# Reading a minibinder's interface with a DUF3939 protein

The starting design is a helical minibinder of 91 residues, set against a DUF3939 domain-containing protein from Bacillaceae.

Target sequence: MFWKRKRKKEEEEERNQQEIDVSIDEVRQAIKQCASDMPMGISLRSLVNDDHSINFKLLKNILKGIPKQKFYMSKETFEVFEDAEKAKTIDKVQVAVDQYISEKNEIPVIPGEPTFRISYFLIKEYLHHEQPDYPLYIDPNDRLVTHRRPNQ

Starting design: PSREEKLREFVRILREYFPKNPDVRDVADRPESDPEVAAFLYDMLSQYEDFVEEREEELGREVSLDDIVRERRFRIKMKIPSFLKELARRQ

Every structure and binding effect described here is computed, not measured. Target residues are labelled as such, and all others belong to the binder.

Helix 4 supplies much of the interface. F74 lies against hydrophobic target residues I31, A35, L44 and F78, while R73 forms a salt bridge with target D98. On helix 3, Q47, Y48 and F51 gather around target M40, which sits in a loop. E16 on helix 1 and the loop after it meet target P140 to R143.

Each candidate is ranked against the baseline, the best design so far, and its mutations carry forward only if it becomes the new baseline.

## Around the target's M40 loop

The first candidate changes F to S at position 51, R to P at position 70 and R to Y at position 75. Once these mutations are made, the predicted interaction is undermined. No reliable pose emerges, so only the old contacts can guide us. F51 rests on target M40 and G41, R70 on target D98, and R75 hydrogen-bonds to the backbone of target A35 and M38. Proline may distort helix 4, but any of the three could be responsible.

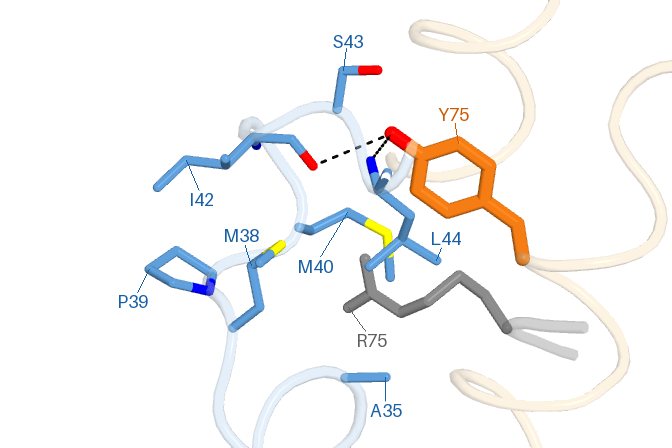
R to Y at position 75 near target A35, M38 and L44, with the old side chain gray, the new one orange and target residues blue. The close-ups each come from a single predicted structure, whose polar contacts are dashed; the text follows the consensus of the predictions, so the two can differ.

With F to V at position 51 and R to Q at position 70, modelled binding seems weaker than the baseline's. Valine offers less surface to target M40 and G41, and glutamine removes a positive charge beside target D98. Without a dependable pose, the cause stays open.

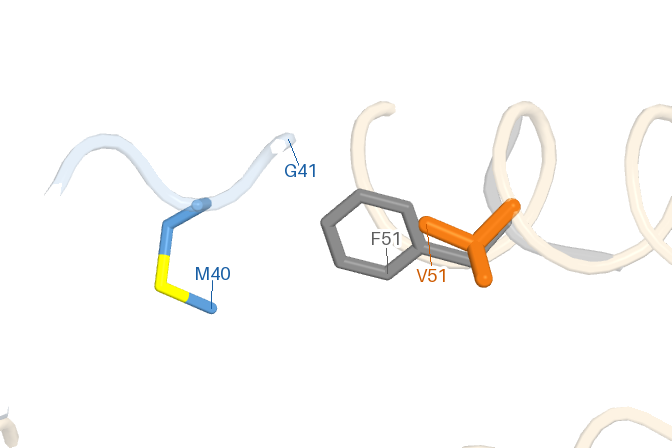
F to V at position 51, overlaid on the baseline pose beside target M40 and G41.

Next come F to L at position 51 and R to T at position 75. Versus the baseline, this candidate is predicted to be the stronger binder. L51 only grazes target G41, and T75 gives up arginine's backbone hydrogen bonds for a faint contact with target L44. K79 also leaves target M40. These thinner contacts do not explain the gain, though smaller side chains may fit the loop more easily. Both mutations enter the baseline.

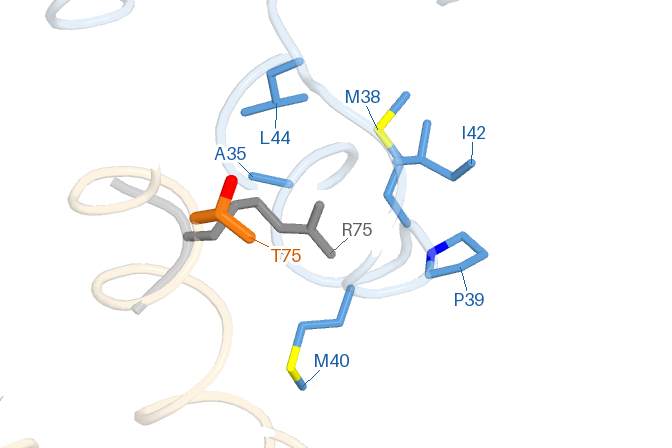
R to T at position 75, with target A35, M38, M40 and L44.

## The binder's loop and the core of helix 4

Once K to R at position 20, M to L at position 44 and E to R at position 58 are made, the computed interaction weakens. R20 extends its contact from target P140 to N141, the new leucine still meets target M40, and position 58 has no lasting target contact either way. K79 regains target M40, but N21 loses target N141 and Y48 loses target M40. Those losses may outweigh the additions.

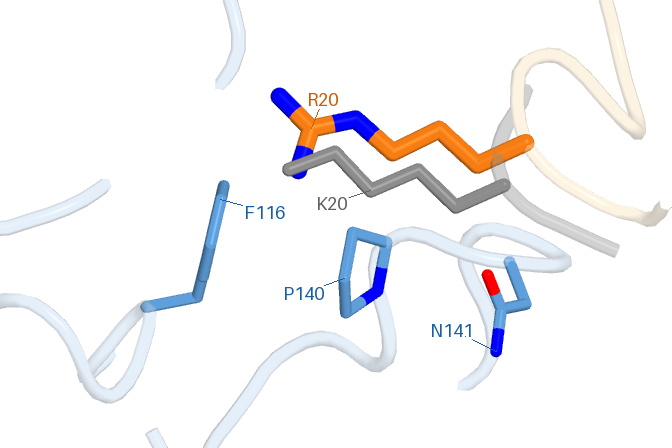
K to R at position 20, with target F116, P140 and N141.

For N to H at position 21 with F to R at position 74, predicted binding strength seems far below the baseline's. The candidate cannot be placed with confidence. In the baseline, N21 touches target N141 and F74 covers the hydrophobic patch. Burying arginine's charge there would be costly, making it the likelier culprit, although the mutations are not separated.

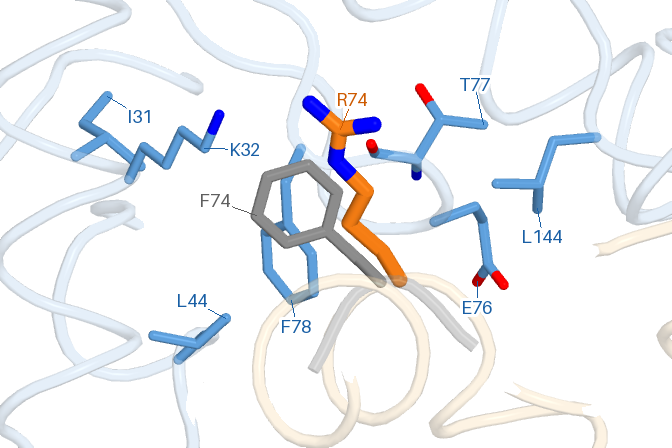
F to R at position 74, with target I31, L44, F78 and L144.

Another candidate changes Q to Y at position 47 and R to Y at position 73. Against the baseline, it is expected to be much the weaker binder, and its pose is uncertain. Baseline Q47 hydrogen-bonds to the backbone of target G41, while R73 links target D98 with the backbone of target R143. Tyrosine cannot replace the salt bridge, and its rigid ring may suit neither site.

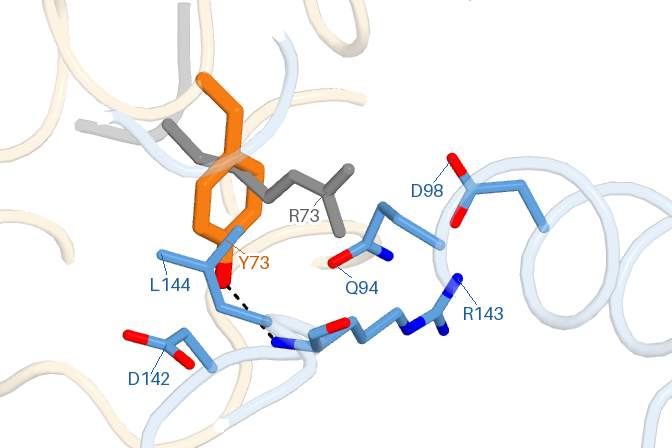
R to Y at position 73, with target D98, R143 and L144.

## Both ends of helix 4

With R to P at position 70 and E to R at position 71 in place, the modelled interaction is severely undermined, leaving no trustworthy pose. Proline lacks the backbone NH used in helical hydrogen bonds, and arginine would bring a like charge toward target R45, which E71 brushes. Either could hurt, and both candidates with P70 fare poorly.

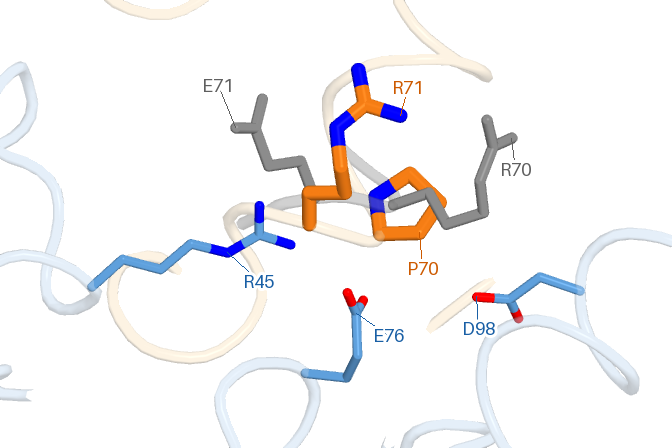
R to P at position 70 and E to R at position 71, overlaid on the baseline pose near target R45, E76 and D98.

For R to V at position 70 with K to Q at position 79, computed binding strength seems level with the baseline. V70 scarcely reaches target D98, suggesting that arginine is dispensable here. Q79 hydrogen-bonds to the backbone of target A35 and M38, where lysine uses target S36 and M38, so one donor appears to replace another. Elsewhere, F40 gains target M40 as Y48 loses it, and R72 bonds to the backbone of target I42. The baseline stays.

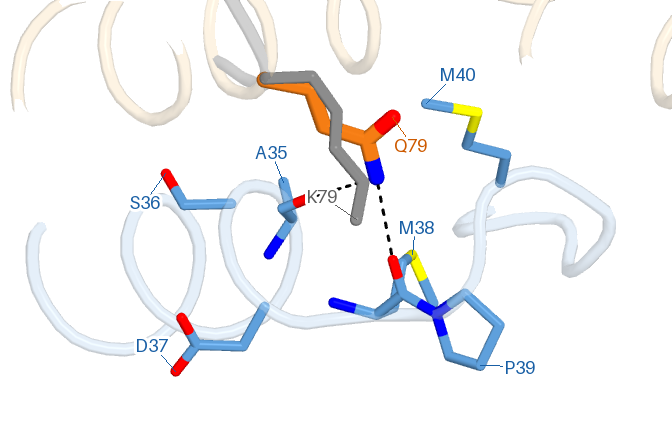
K to Q at position 79, with target A35, S36 and M38.

## Along target P140 to R143

The next mutations are K to E at position 20 and N to Y at position 21. Versus the baseline, this is predicted to be a far weaker binder. The original pair rests on target P140 and N141. Reversing a charge and adding a bulky ring might unsettle the binder's loop, but there is no reliable pose to check this against.

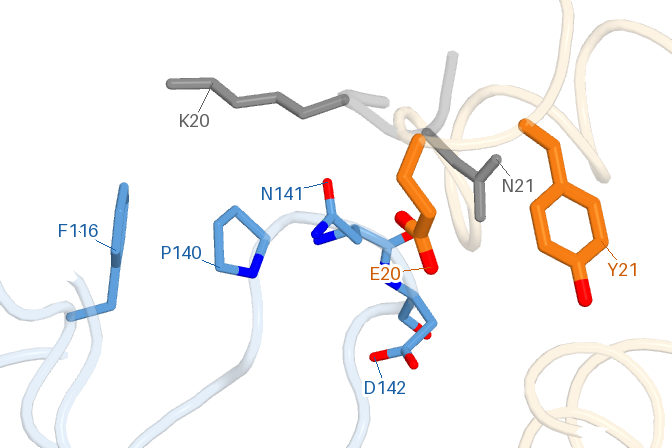
K to E at position 20 and N to Y at position 21, overlaid on the baseline pose near target P140, N141 and D142.

Once E to D at position 16 and R to E at position 73 are made, the predicted interaction is greatly weakened, and the pose is unresolved. Aspartate retains the charge with which E16 pairs with target R143. E73, however, would face target D98 with a like charge. Since both candidates that replace R73 fall sharply, that arginine probably matters.

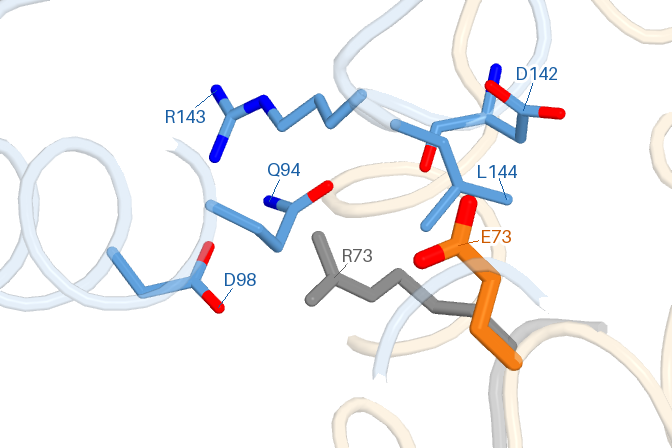
R to E at position 73, overlaid on the baseline pose near target D98, D142 and R143.

## Along target K32 to L44

With M to V at position 78 and K to I at position 79, modelled binding strength seems lower than the baseline's. V78 keeps methionine's contacts with target K32 and A35 and adds target S36. I79 only skims target A35 and M40, and lysine's hydrogen bonds to the target backbone disappear. Losing that donor is a plausible cause, as is placing two beta-branched residues in a helix.

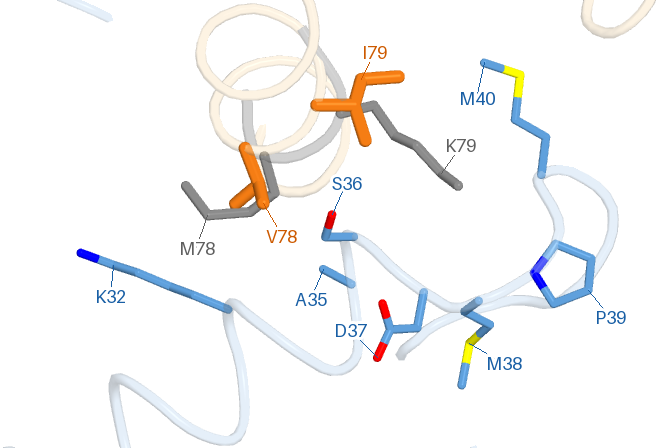
M to V at position 78 and K to I at position 79, with target K32, A35, S36 and M40.

Now take L to V at position 51 and T to Q at position 75. Compared with the baseline, this candidate is expected to bind more strongly. Where threonine hardly reaches the target, Q75 hydrogen-bonds to the backbone of target I42 and L44 and lies against target S43 and L44. Its amide can both donate and accept hydrogen bonds, which likely suits exposed backbone. V51 sits more firmly on target G41 than leucine does, and F40 and K79 gain target M40. The pair shares the credit and joins the baseline.

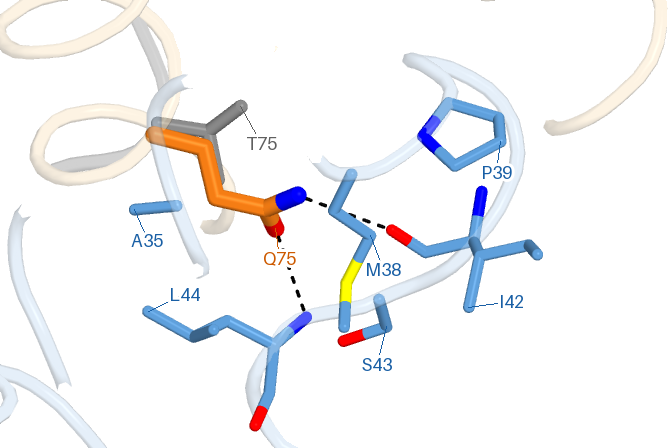
T to Q at position 75, with target I42, S43 and L44.

## Across both target loops

After K to V at position 20 and K to Y at position 77, the computed interaction is undermined. V20 keeps target P140 but loses target N141. Y77 leans on target N141 in place of lysine's salt bridge with target D142. F74 gains target L144, but the added packing apparently cannot repay the lost charge pair and loop contact.

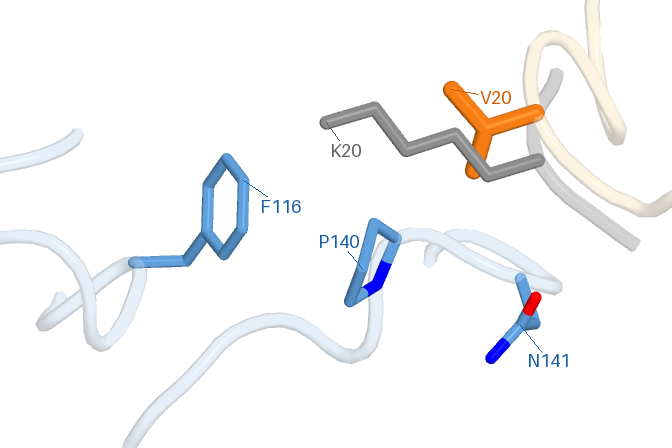
K to V at position 20, with target F116, P140 and N141.

For S to D at position 46, Y to L at position 48 and R to Y at position 72, predicted binding seems level with the baseline. Position 46 makes no steady target contact, and L48 keeps target M40. Y72 retains a hydrogen bond to the backbone of target M40 and adds one to that of target S43. E71 gains bonds to target S43 and R45, while F40 leaves target M40. The richer contacts bring no clear benefit, and the baseline stands.

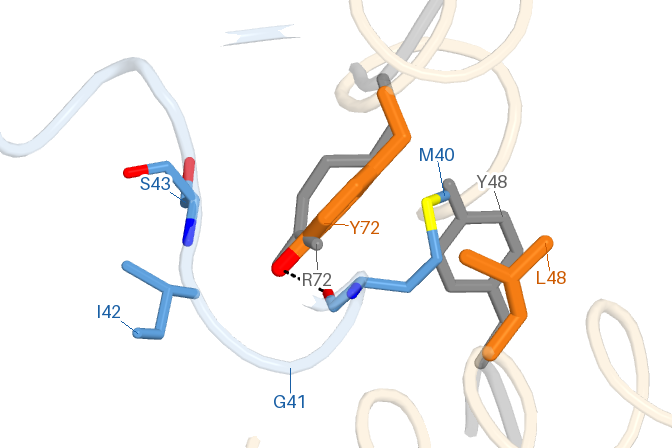
R to Y at position 72 and Y to L at position 48, with target M40, G41, I42 and S43.

Another candidate combines Y to T at position 17, F to H at position 18 and R to Y at position 72. Versus the baseline, it is modelled as an equally good binder. T17 trades packing on target R143 for light contact with target N141 and D142, and H18 stays on target D142. Y72 bonds to the backbone of target G41 instead of M40. E16 and R73 lose their backbone hydrogen bonds with target R143, perhaps offset by a salt bridge from E71 to target R45. Nothing carries forward.

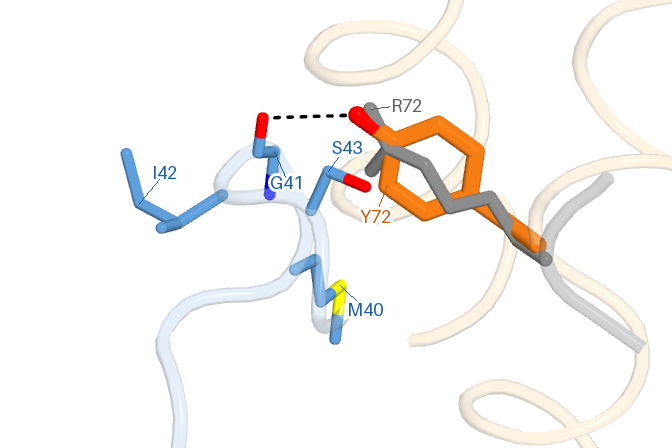
R to Y at position 72, with target M40, G41 and S43.

Once E to W at position 16, N to H at position 21 and Q to I at position 75 are made, the predicted interaction weakens. W16 keeps the backbone hydrogen bond to target R143 but loses the salt bridge. I75 still touches target L44, without glutamine's hydrogen bonds. H21 sits closer against target N141, so the lost polar contacts seem the likelier explanation.

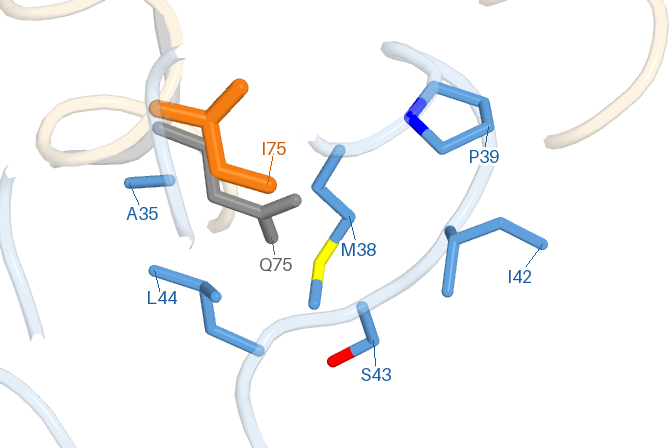
Q to I at position 75, with target I42, S43 and L44.

With E to D at position 16, P to S at position 19 and Y to L at position 48, computed binding strength seems higher than the baseline's. D16 keeps both the backbone hydrogen bond and the salt bridge to target R143. S19 brushes only target P140, where proline also brushes target N141, and L48 remains on target M40. The gain may come from neighbours settling: Q47 shifts its hydrogen bond from target G41 to M40, I76 reaches target M40 and F74 adds target L144, although F40 and E71 lose contacts. All three mutations carry forward, with none isolated as the cause.

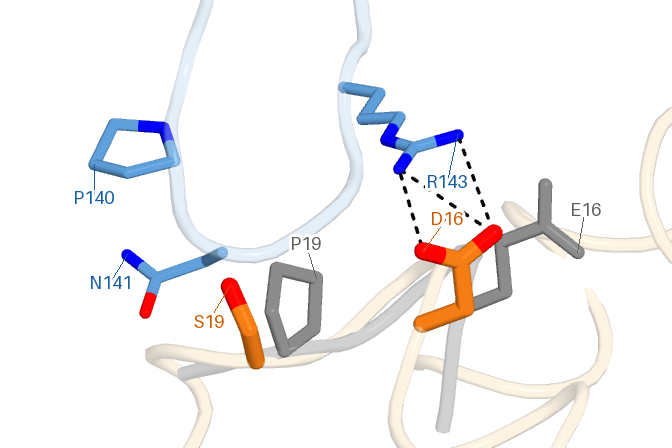
E to D at position 16 and P to S at position 19, with target P140, N141 and R143.

## The whole interface

The best design differs from the start by D16, S19, L48, V51 and Q75. It is predicted to bind far better, with a confidently modelled interface.

Final design: PSREEKLREFVRILRDYFSKNPDVRDVADRPESDPEVAAFLYDMLSQLEDVVEEREEELGREVSLDDIVRERRFQIKMKIPSFLKELARRQ

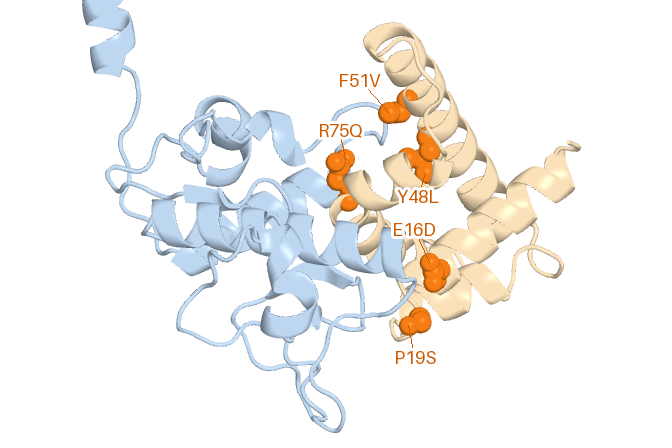
The final complex, with the target pale blue, the binder pale orange and side chains that differ from the start as orange spheres.

Because the mutations come in groups, preferences at single positions are inferences. The predictions favor a hydrophobic ring at position 74 against target I31, A35, L44 and F78, supported by complementary charges: R73 for target D98, K77 for target D142 and an acidic residue at position 16 for target R143.

Around the target's M40 loop, they favor side chains that hydrogen-bond to backbone, with glutamine at positions 47 and 75 and lysine or glutamine at 79. Modest aliphatic residues suffice at 48 and 51, and position 72 accepts arginine or tyrosine. They disfavor charge at 74, replacing R73, proline at 70 and purely hydrophobic side chains at 75 or 79. Every candidate that alters K20 or N21 also ranks lower, so the predictions favor leaving that pair in place.